Edits to a nanobody against a DUF1311 domain-containing protein from Xenorhabdus szentirmaii

The target is a DUF1311 domain-containing protein from the bacterium Xenorhabdus szentirmaii, and the binder is a nanobody, a single antibody domain. Both are numbered sequentially from the first residue shown. The structures and the outcomes that follow are computed, not measured: a model judges each interface, and whether any of these designs really binds is unknown.

Target sequence: MSNINYEYKGDEKLRKEYIHKLKLAQRAWISFRDKNCDVKAFQIESQSQTYETLINDCKNKMTLARIEEIKELK

Starting binder sequence: EVQLVESGGGLVQAGDSLRLSCTASGRSISDDIVAWFRQAPGKEREFVSVILVSIGIADYADSVRGRFSISADSAKNTVYLQMNSLKPEDTAVYYCAVDRQVEDSVGFEEEDYDHWGQGTQVTVSS

The two are predicted to dock like this:
């Protein structure tokens, strides 16, 4: 059971507002993730298979860490 | 261009469970916000559940909270709605949808979504 479902039970307006703010934060974070991974793969030719692999690995690692961050927000 | 196909609907008895699937094609939905809505005969389409696929955070309408569970499998490009303890009031066509990805989109209203599936019928008899 997510922390949001428990903490805002019975207050639909606050729950929706929290989800909205989290949505906005996550969209900004996705943009940061993509740009950060572009920097990490900068030295690799952008049309190569190695570039794609490094980008995907970077994004996956960052996303797993983000999931752990979000669990702490609960 | 994302395309969504719902499946898993059917006729069940009150108290039964059913799992709906929403499979996306055309692009990955791993960074999207995906929701389920439903529309009973003669009623407006109403919000059921939403998931922020990238981080697995979900919310639910009060009428289904504790009975329904939304989840995602990014490897299959699919979002699920597990519906437990079904009631006749849950009878509806269920639609999945993908959020418009704009800043003023809140995520709980029809207008927040711009790509919709064709729907799958769920009928719960007493």
């Amino acid at each position: 059971m997510s922390n949001i479902n428990y903490e805002y039970k019975g207050d639909e307006k606050l729950r929706k507002e929290y989800i909205h703010k989290l949505k906005l934060a996550q969209r900004a974070w996705i943009s940061f993730r993509d740009k950060n991974c572009d920097v990490k793969a900068f030295q690799i030719e952008s049309q190569s298979q190695t570039y794609e692999t490094l980008i995907n690995d970077c994004k996956n690692k960052m996303t797993l860490a983000r999931i752990e961050e979000i669990k702490e927000l609960k | 261009e994302v395309q969504l196909v719902e499946s898993g609907g059917g006729l069940v008895q009150a108290g039964d469970s059913l799992r709906l699937s929403c499979t996306a094609s055309g692009r990955s939905i791993s960074d999207d916000i995906v929701a389920w809505f439903r529309q009973a005969p003669g009623k407006e389409r109403e919000f059921v559940s939403v998931i922020l696929v990238s981080i697995g955070i979900a919310d639910y309408a009060d009428s289904v909270r504790g009975r329904f569970s939304i989840s995602a499998d990014s490897a299959k490009n699919t979002v699920y709605l597990q519906m437990n303890s079904l009631k006749p009031e849950d009878t509806a066509v269920y639609y999945c949808a993908v959020d418009r990805q704009v800043e003023d989109s809140v995520g709980f209203e029809e207008e927040d979504y711009d790509h919709w599936g064709q729907g799958t019928q769920v009928t719960v008899s007493s």

The likely effect of Ile55 to Glu is that binding gets much weaker. Ile55 sits in CDR2, the second of the nanobody's three binding loops, and in the starting design it rests against the target's Leu22, Gln26, Ile67 and Ile70. With Glu55 the model finds no placement it trusts, so there are no new contacts to compare. The probable reason is charge: an acidic side chain is poorly suited to a pocket made mostly of greasy residues. The working design keeps Ile55.

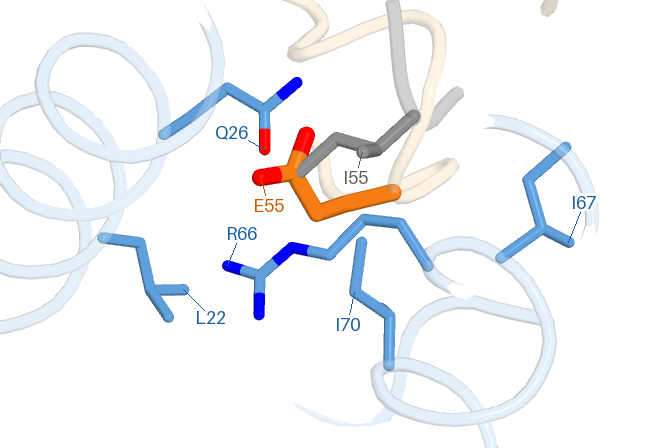
Close-up of Ile55 to Glu, with the old side chain gray, the new one orange and the target's Leu22, Gln26, Arg66, Ile67 and Ile70 blue. Throughout, dashed lines are the polar contacts of just the one model drawn; the description keeps to bonds found in a majority of the models.

Now, when it comes to Glu103 to Gln, predicted binding to the target stays about where it was. Residue 103 lies in CDR3, the third loop, where Glu103 makes only loose contact with the target's His20, Leu24 and Arg27. Gln103 touches the same three residues just as lightly. Gln is close to Glu in size but has no charge, and a charge that is not firmly engaged probably costs little to remove. The edit is not carried forward, and Glu103 stays.

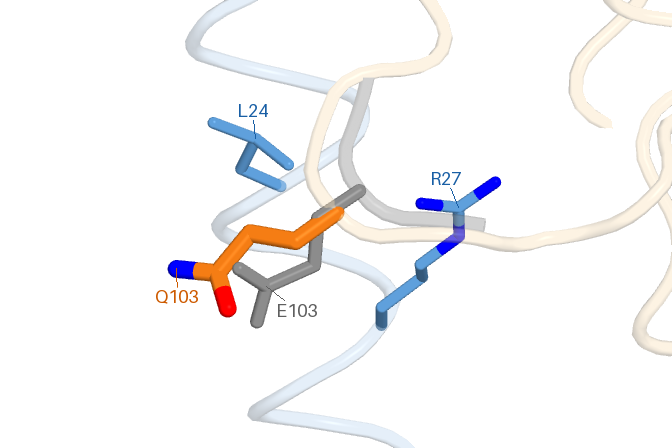
Close-up of Glu103 to Gln, with the target's Leu24 and Arg27.

With Phe108 to Tyr, the binder likely ranks clearly above the working design. Phe108, near the end of CDR3, lies against the target's Lys16 and Ile19, and Tyr108 lies against the same two. The listed contacts therefore do not account for the gain. One possibility is that Tyr keeps the aromatic ring while its added hydroxyl is more at home beside a charged lysine. Tyr108 is carried forward into the working design.

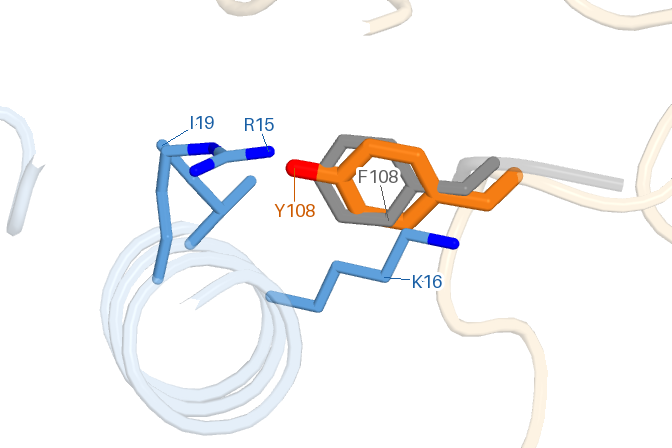
Close-up of Phe108 to Tyr, with the target's Arg15, Lys16 and Ile19.

Against the working design, the variant with Leu52 to Lys and Gly56 to Asn loses heavily on predicted affinity. Both residues are in CDR2. Leu52 sits against the target's Leu22, while Gly56 only grazes Met1 and Ser2. The model has no reliable placement for the double variant, so its contacts cannot be read. A positive charge in place of a greasy side chain beside Leu22 may be the main problem, but the two edits are not separated. Neither is kept.

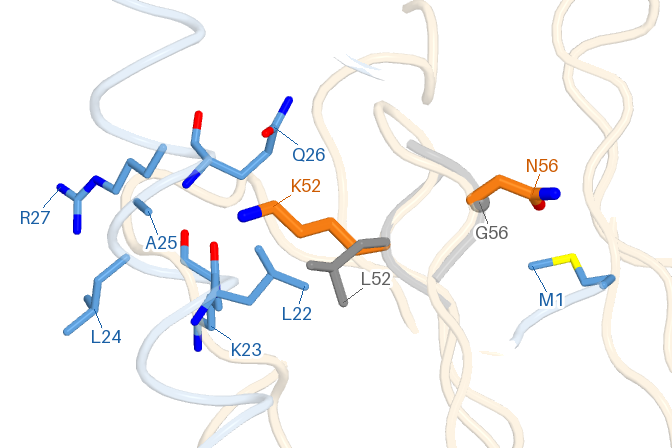
Close-up of Leu52 to Lys and Gly56 to Asn, the variant laid onto the earlier design's pose, with the target's Met1, Leu22, Lys23, Leu24, Ala25, Gln26 and Arg27.

The next design pairs Asp31 to Lys with Ser54 to Met; for binding to the target, the predicted direction is downward. Asp31, in CDR1, touches the target's Ile30 and forms a salt bridge with Arg33. Lys31 still touches Ile30, but now sets positive charge near Arg33 while pairing with Asp34 instead. In CDR2, Ser54 gives up a hydrogen bond to Gln26, and Met54 leans on Ile30 and Thr63. The reversed charge beside Arg33 is a plausible cost, though the share of each edit is unknown. Asp31 and Ser54 both stay.

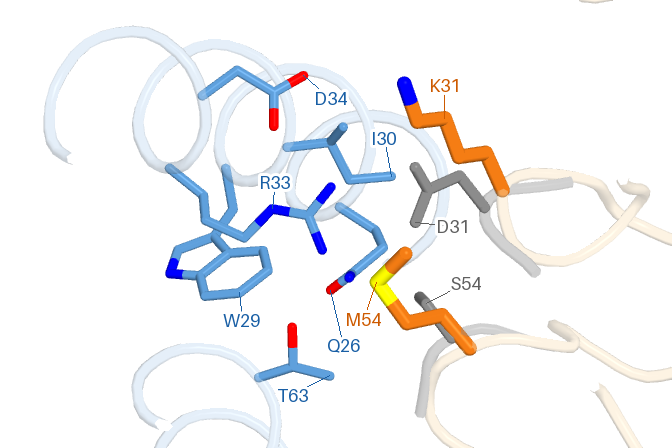
Close-up of Ser54 to Met and Asp31 to Lys, with the target's Gln26, Trp29, Ile30, Arg33, Asp34 and Thr63.

The likely effect of Ser54 to Thr is that binding gets neither stronger nor weaker. The hydrogen bond from Ser54 to the target's Gln26 is no longer listed. In its place, Thr54 makes slight contact with a wider group: Gln26, Trp29, Ile30, Arg33, Thr63 and Ile67. Thr is a small, polar residue like Ser with one extra methyl group, so the lost bond and the broader contact may roughly cancel. The working design continues with Ser54.

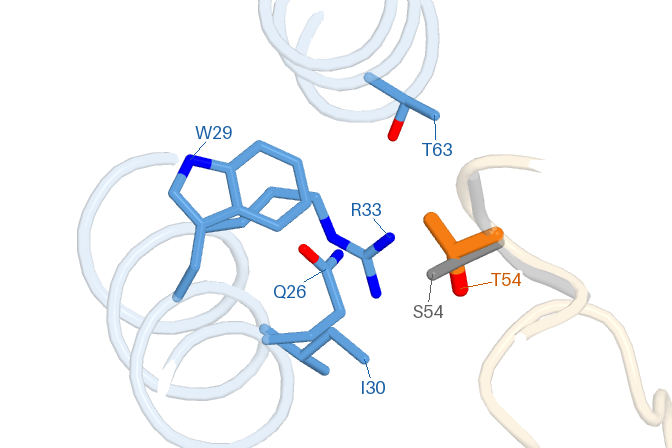
Close-up of Ser54 to Thr, with the target's Gln26, Trp29, Ile30, Arg33 and Thr63.

Now, when it comes to Val106 to Ile, predicted binding to the target again stays about where it was. Val106 is in CDR3 and rests against the target's His20, and Ile106 does the same. The two side chains are both greasy and differ by a single carbon, which fits the lack of change. Val106 remains.

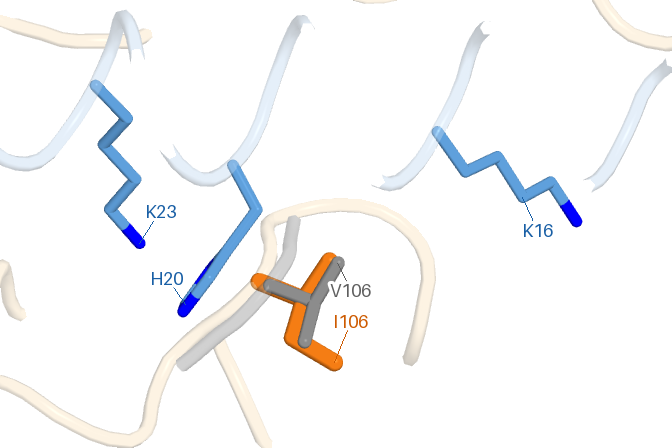
Close-up of Val106 to Ile, with the target's Lys16, His20 and Lys23.

With Ile51 to Thr, Ile57 to Phe and Ala58 to Leu together, the binder likely ranks far below the working design. All three positions are in CDR2. Before the edits, Ile57 lies against the target's Leu22 and Ile70, Ile51 makes slight contact with Met1, and Ala58 has no lasting contact at all. Afterward the model offers no dependable placement. Phe and Leu are both larger than the residues they replace, so crowding is a fair suspicion, but no single edit can be blamed. None is carried forward.

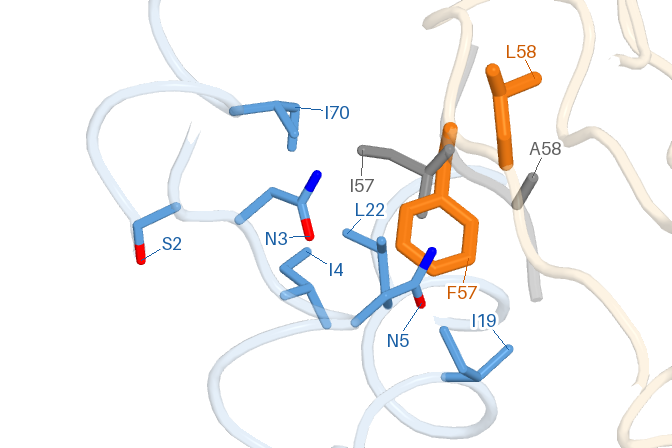
Close-up of Ile57 to Phe and Ala58 to Leu, with the target's Ser2, Asn3, Ile4, Asn5, Ile19, Leu22 and Ile70.

Against the working design, the variant with Leu52 to Phe, Ser54 to Thr and Glu103 to Asp wins on predicted affinity, by a clear margin. Leu52 touches only the target's Leu22, whereas Phe52 reaches Ile19, Leu22, Lys23 and Gln26. Thr54 has the same light, spread-out contacts as before. Glu103 was loosely placed, but Asp103 forms a salt bridge with Arg27, sits against Leu24 and makes a backbone hydrogen bond to His20. Nearby, Val102 gains a backbone hydrogen bond to Lys23, and Val106 now also touches Lys16. Since Ser54 to Thr alone changed little, the gain probably comes from Phe52, Asp103 or the combination. All three edits join the working design.

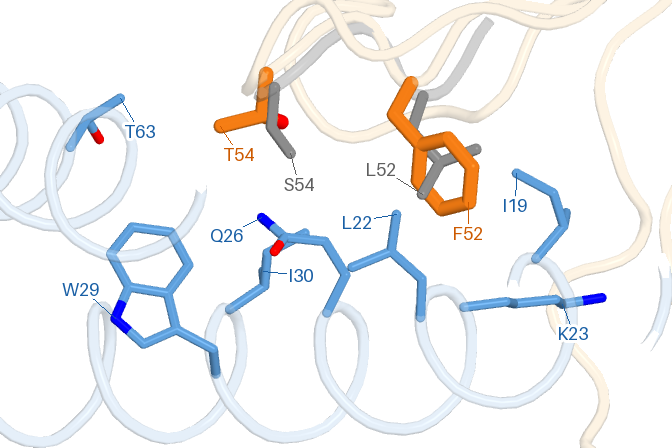
Close-up of Leu52 to Phe and Ser54 to Thr, with the target's Ile19, Leu22, Lys23, Gln26, Trp29, Ile30 and Thr63.

The edit Val102 to Ser comes next, and for binding to the target it shows no predicted direction, up or down. Val102, in CDR3, makes its hydrogen bond to the target's Lys23 through its backbone, and Ser102 keeps that bond. Gln101 beside it gains a hydrogen bond to Arg27, without visible benefit. A contact made by the backbone depends less on which side chain is present, which likely explains the tolerance. Val102 stays.

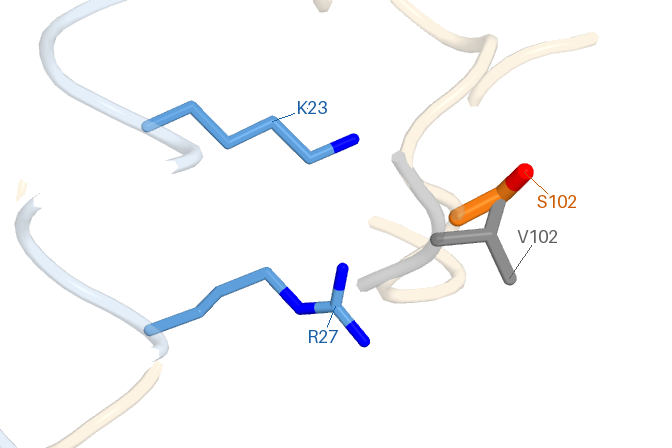
Close-up of Val102 to Ser, with the target's Lys23 and Arg27.

The likely effect of Asp31 to Tyr with Ser105 to Tyr is that binding gets much weaker. In the working design, Asp31 touches the target's Ile30 and pairs with Arg33, although it also lies near the like-charged Asp34. Ser105, in CDR3, holds Lys23 through hydrogen bonds from both its backbone and its side chain. No trustworthy placement results for the variant. Tyr31 cannot supply the negative charge that pairs with Arg33, and Tyr105 is far bulkier than Ser; either could be at fault. Both original residues are kept.

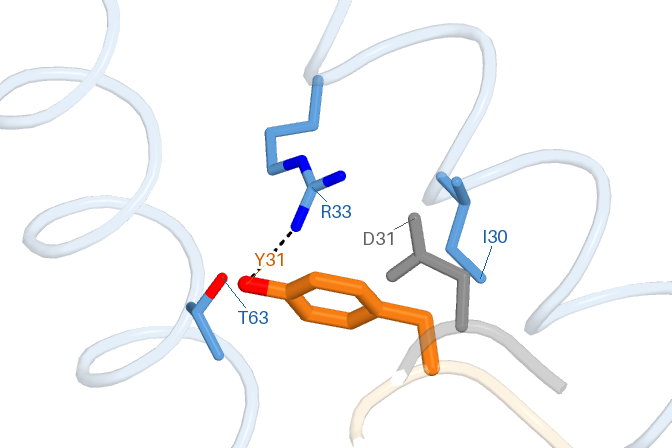
Close-up of Asp31 to Tyr, with the target's Ile30, Arg33 and Thr63.

Now, when it comes to Asp103 to Asn and Asp104 to Gly, predicted binding to the target gets much worse. Asp103 loses its salt bridge with Arg27 and its backbone hydrogen bond to His20, and Asn103 merely brushes Lys23 and Leu24. Gly104 picks up a backbone hydrogen bond to His20, where Asp104 had only slight contact. Val102's bond to Lys23 and Val106's contact with Lys16 also disappear. Asn has no charge to pair with Arg27, which is a likely part of the loss, though the change at 104 is mixed in. Both aspartates stay.

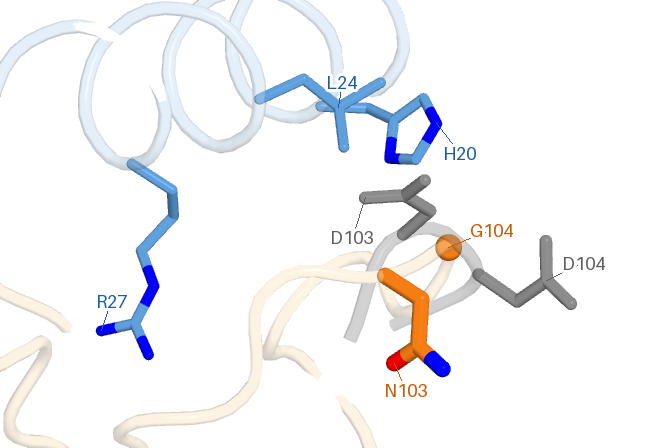
Close-up of Asp103 to Asn and Asp104 to Gly, with the target's His20, Leu24 and Arg27.

With Phe52 to Ile, Thr54 to Asn and Ile55 to Val, the binder likely ranks far below the working design. Ile52 touches only the target's Leu22, having lost Ile19, Lys23 and Gln26. Val55 holds on to Ile67 and Ile70 but not to Leu22 or Gln26. Asn54 gains a hydrogen bond to Gln26, which evidently does not make up the difference. Smaller side chains at 52 and 55 probably leave less greasy surface covered, but the three edits cannot be told apart. None is kept.

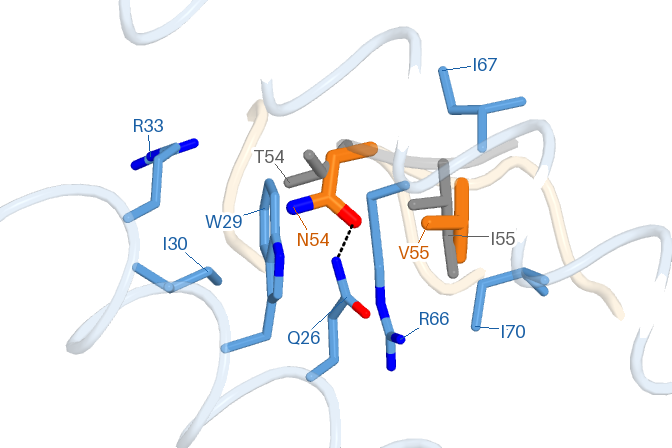
Close-up of Ile55 to Val and Thr54 to Asn, with the target's Gln26, Trp29, Ile30, Arg33, Arg66, Ile67 and Ile70.

Against the working design, the variant with Val106 to Lys and Gly107 to Leu wins on predicted affinity, again clearly. Val106 touches the target's Lys16 and His20; Lys106 gives up Lys16, stays against His20 and adds a hydrogen bond to it. Gly107 has no lasting contact, while Leu107 lies against Lys23. A plausible reason is that Leu offers a side chain where Gly has none, and Lys adds a polar group beside His20. Which edit matters more is not known. Both are carried forward.

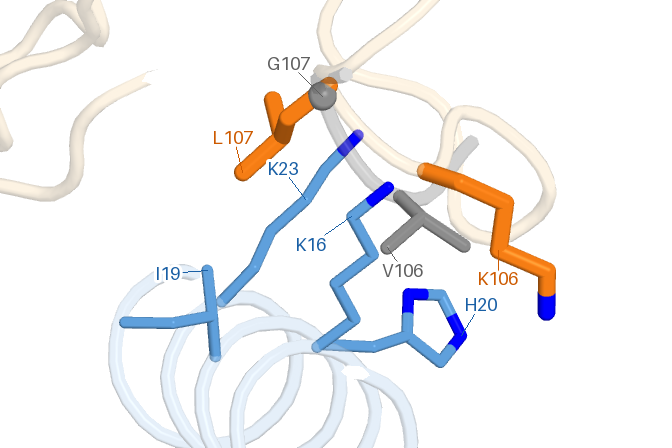
Close-up of Val106 to Lys and Gly107 to Leu, with the target's Lys16, Ile19, His20 and Lys23.

The edit Thr54 to Trp follows, and for binding to the target the predicted direction is steeply downward. Thr54 has light contact with the target's Gln26, Trp29, Ile30, Thr63 and Ile67. Trp54 settles more firmly on Thr63 and Ile67 but leaves the other three. Those contacts alone do not explain so large a drop. The sheer size of Trp, next to a Thr that fits closely among its neighbors, is the likeliest cause. Thr54 stays.

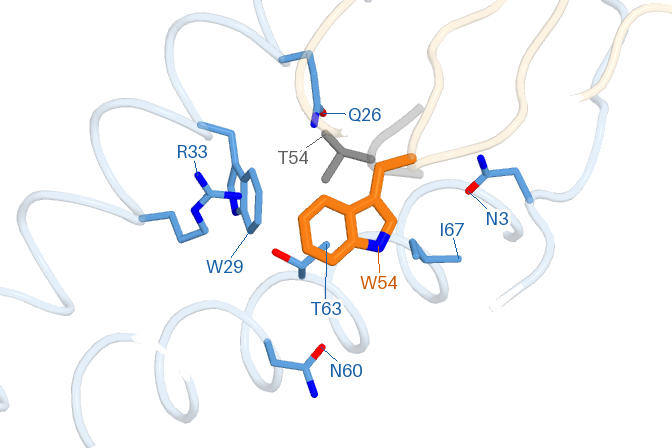
Close-up of Thr54 to Trp, with the target's Asn3, Gln26, Trp29, Arg33, Asn60, Thr63 and Ile67.

The likely effect of Thr54 to Ile, Ile55 to Leu and Asp59 to Glu is that binding gets weaker. Ile54 rests on the target's Thr63 and Ile67. Leu55 keeps Leu22, Gln26 and Ile70 but loses Ile67. Glu59, also in CDR2, preserves the salt bridge that Asp59 makes with Arg15 and adds contact with Ile19. The charge pairing thus survives, and the cost may lie in the changed shapes at 54 and 55, although nothing here isolates it. All three edits are dropped.

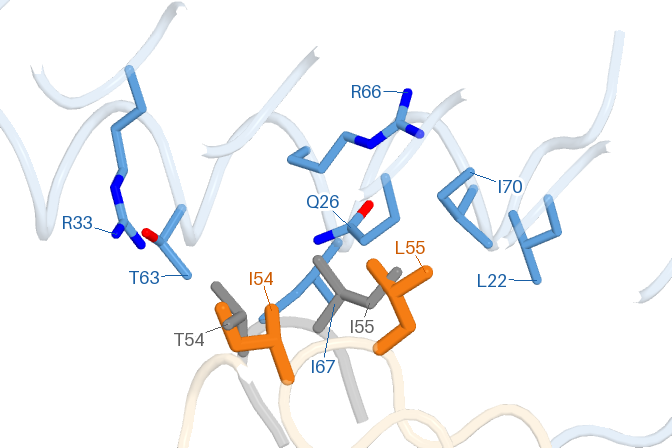
Close-up of Ile55 to Leu and Thr54 to Ile, with the target's Leu22, Gln26, Arg33, Thr63, Arg66, Ile67 and Ile70.

Now, when it comes to Asp31 to Gly, Ile57 to Val and Tyr108 to Leu, predicted binding to the target gets much worse. Gly31 loses the salt bridge with Arg33 and has only faint contact with Ile30. Val57 keeps Leu22 but not Ile70, and Leu108 keeps Lys16 but not Ile19. Every edit removes something, whether charge, bulk or an aromatic ring, so the loss may well be shared. The working design is unchanged.

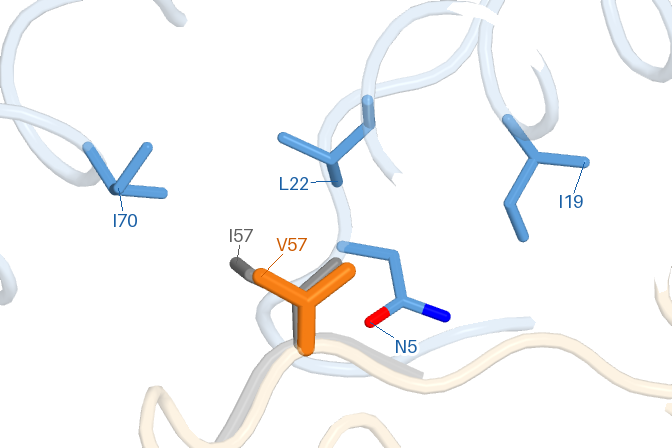
Close-up of Ile57 to Val, with the target's Asn5, Ile19, Leu22 and Ile70.

With Tyr108 to Leu alone, the binder likely ranks below the working design, though not as far below as the triple variant. Leu108 again touches the target's Lys16 and misses Ile19, while Asp59 gains contact with Ile19. Losing the aromatic ring is a probable cause. This edit therefore seems to explain part of the previous drop, with the rest owed to Gly31, Val57 or both. Tyr108 stays.

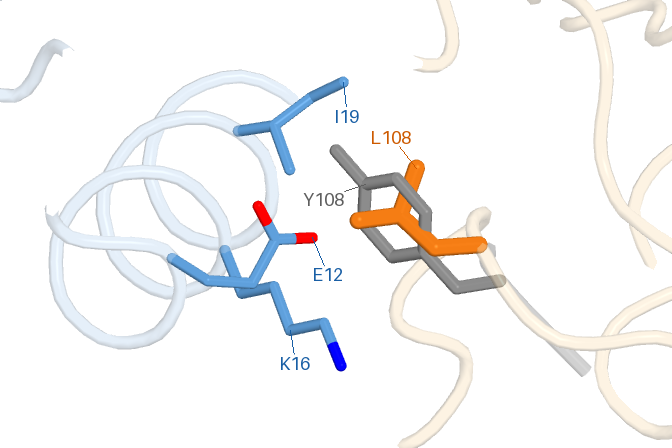
Close-up of Tyr108 to Leu, with the target's Glu12, Lys16 and Ile19.

Against the working design, the variant with Ile55 to Pro, Val102 to Ile and Tyr108 to Asn loses heavily on predicted affinity. Pro55 retains the target's Ile67 and Ile70 but not Leu22 or Gln26. Ile102 keeps the backbone hydrogen bond to Lys23. Asn108 only skims Lys16, and Lys106 no longer rests against His20. New contacts from Thr54 to Gln26, through its backbone, and from Asp59 to Ile19 do not offset this. The small, polar Asn is probably a poor stand-in for Tyr, but Pro55 may cost as much. None of the edits is kept.

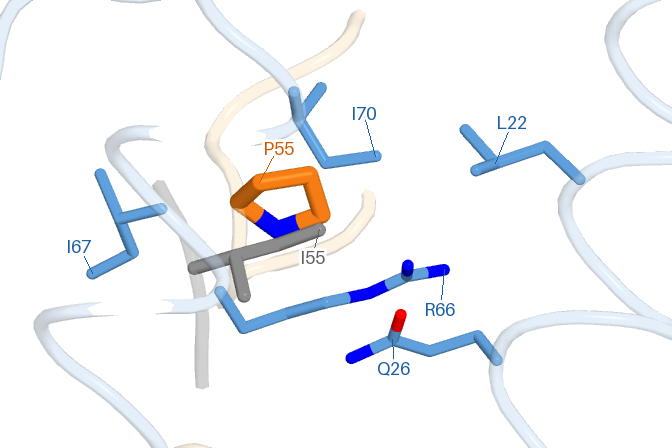
Close-up of Ile55 to Pro, with the target's Leu22, Gln26, Arg66, Ile67 and Ile70.

The overall best is therefore the design that gained Lys106 and Leu107. It differs from the start by Leu52 to Phe, Ser54 to Thr, Glu103 to Asp, Val106 to Lys, Gly107 to Leu and Phe108 to Tyr, and it is predicted to bind far better than the starting design.

Final binder sequence: EVQLVESGGGLVQAGDSLRLSCTASGRSISDDIVAWFRQAPGKEREFVSVIFVTIGIADYADSVRGRFSISADSAKNTVYLQMNSLKPEDTAVYYCAVDRQVDDSKLYEEEDYDHWGQGTQVTVSS

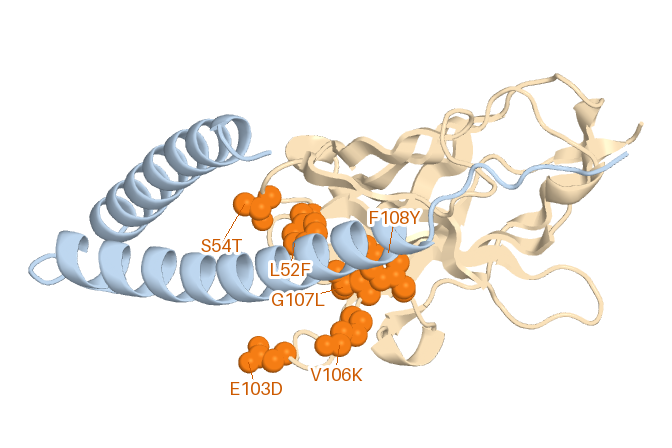
The whole final complex, with the target pale blue, the binder pale orange and the side chains that differ from the start shown as orange spheres.

Taken together, the predictions favor a binder that matches two features of this target: a greasy strip around Leu22, Ile67 and Ile70, and a set of basic residues, Arg15, Lys16, Lys23, Arg27 and Arg33. For the strip, CDR2 does most of the work. Position 55 favors Ile; Glu fails there on its own, and Val, Leu and Pro all appear in weaker designs, though always with other edits. Position 52 seems to want a large aromatic residue, since Phe arrives with a gain and Lys and Ile with losses, again in company. Ile57 is best left alone, though neither of its replacements was tried singly. Position 54 favors a small polar residue: Ser and Thr are about equal, and Trp is much worse.

For the basic residues, the predictions favor acids placed where they can pair. Asp103 faces Arg27, Asp31 faces Arg33 and Asp59 faces Arg15. No replacement at 31 appears in a design that holds its ground, but none was tested alone. Position 108, beside Lys16 and Ile19, favors Tyr over Phe and over Leu, on single edits in both cases. Lys106 and Leu107 are favored as a pair, while Val102, which works through its backbone, tolerates Ser. What to avoid is charge against the greasy strip, positive charge facing Arg33, oversized residues at 54 and the loss of the ring at 108.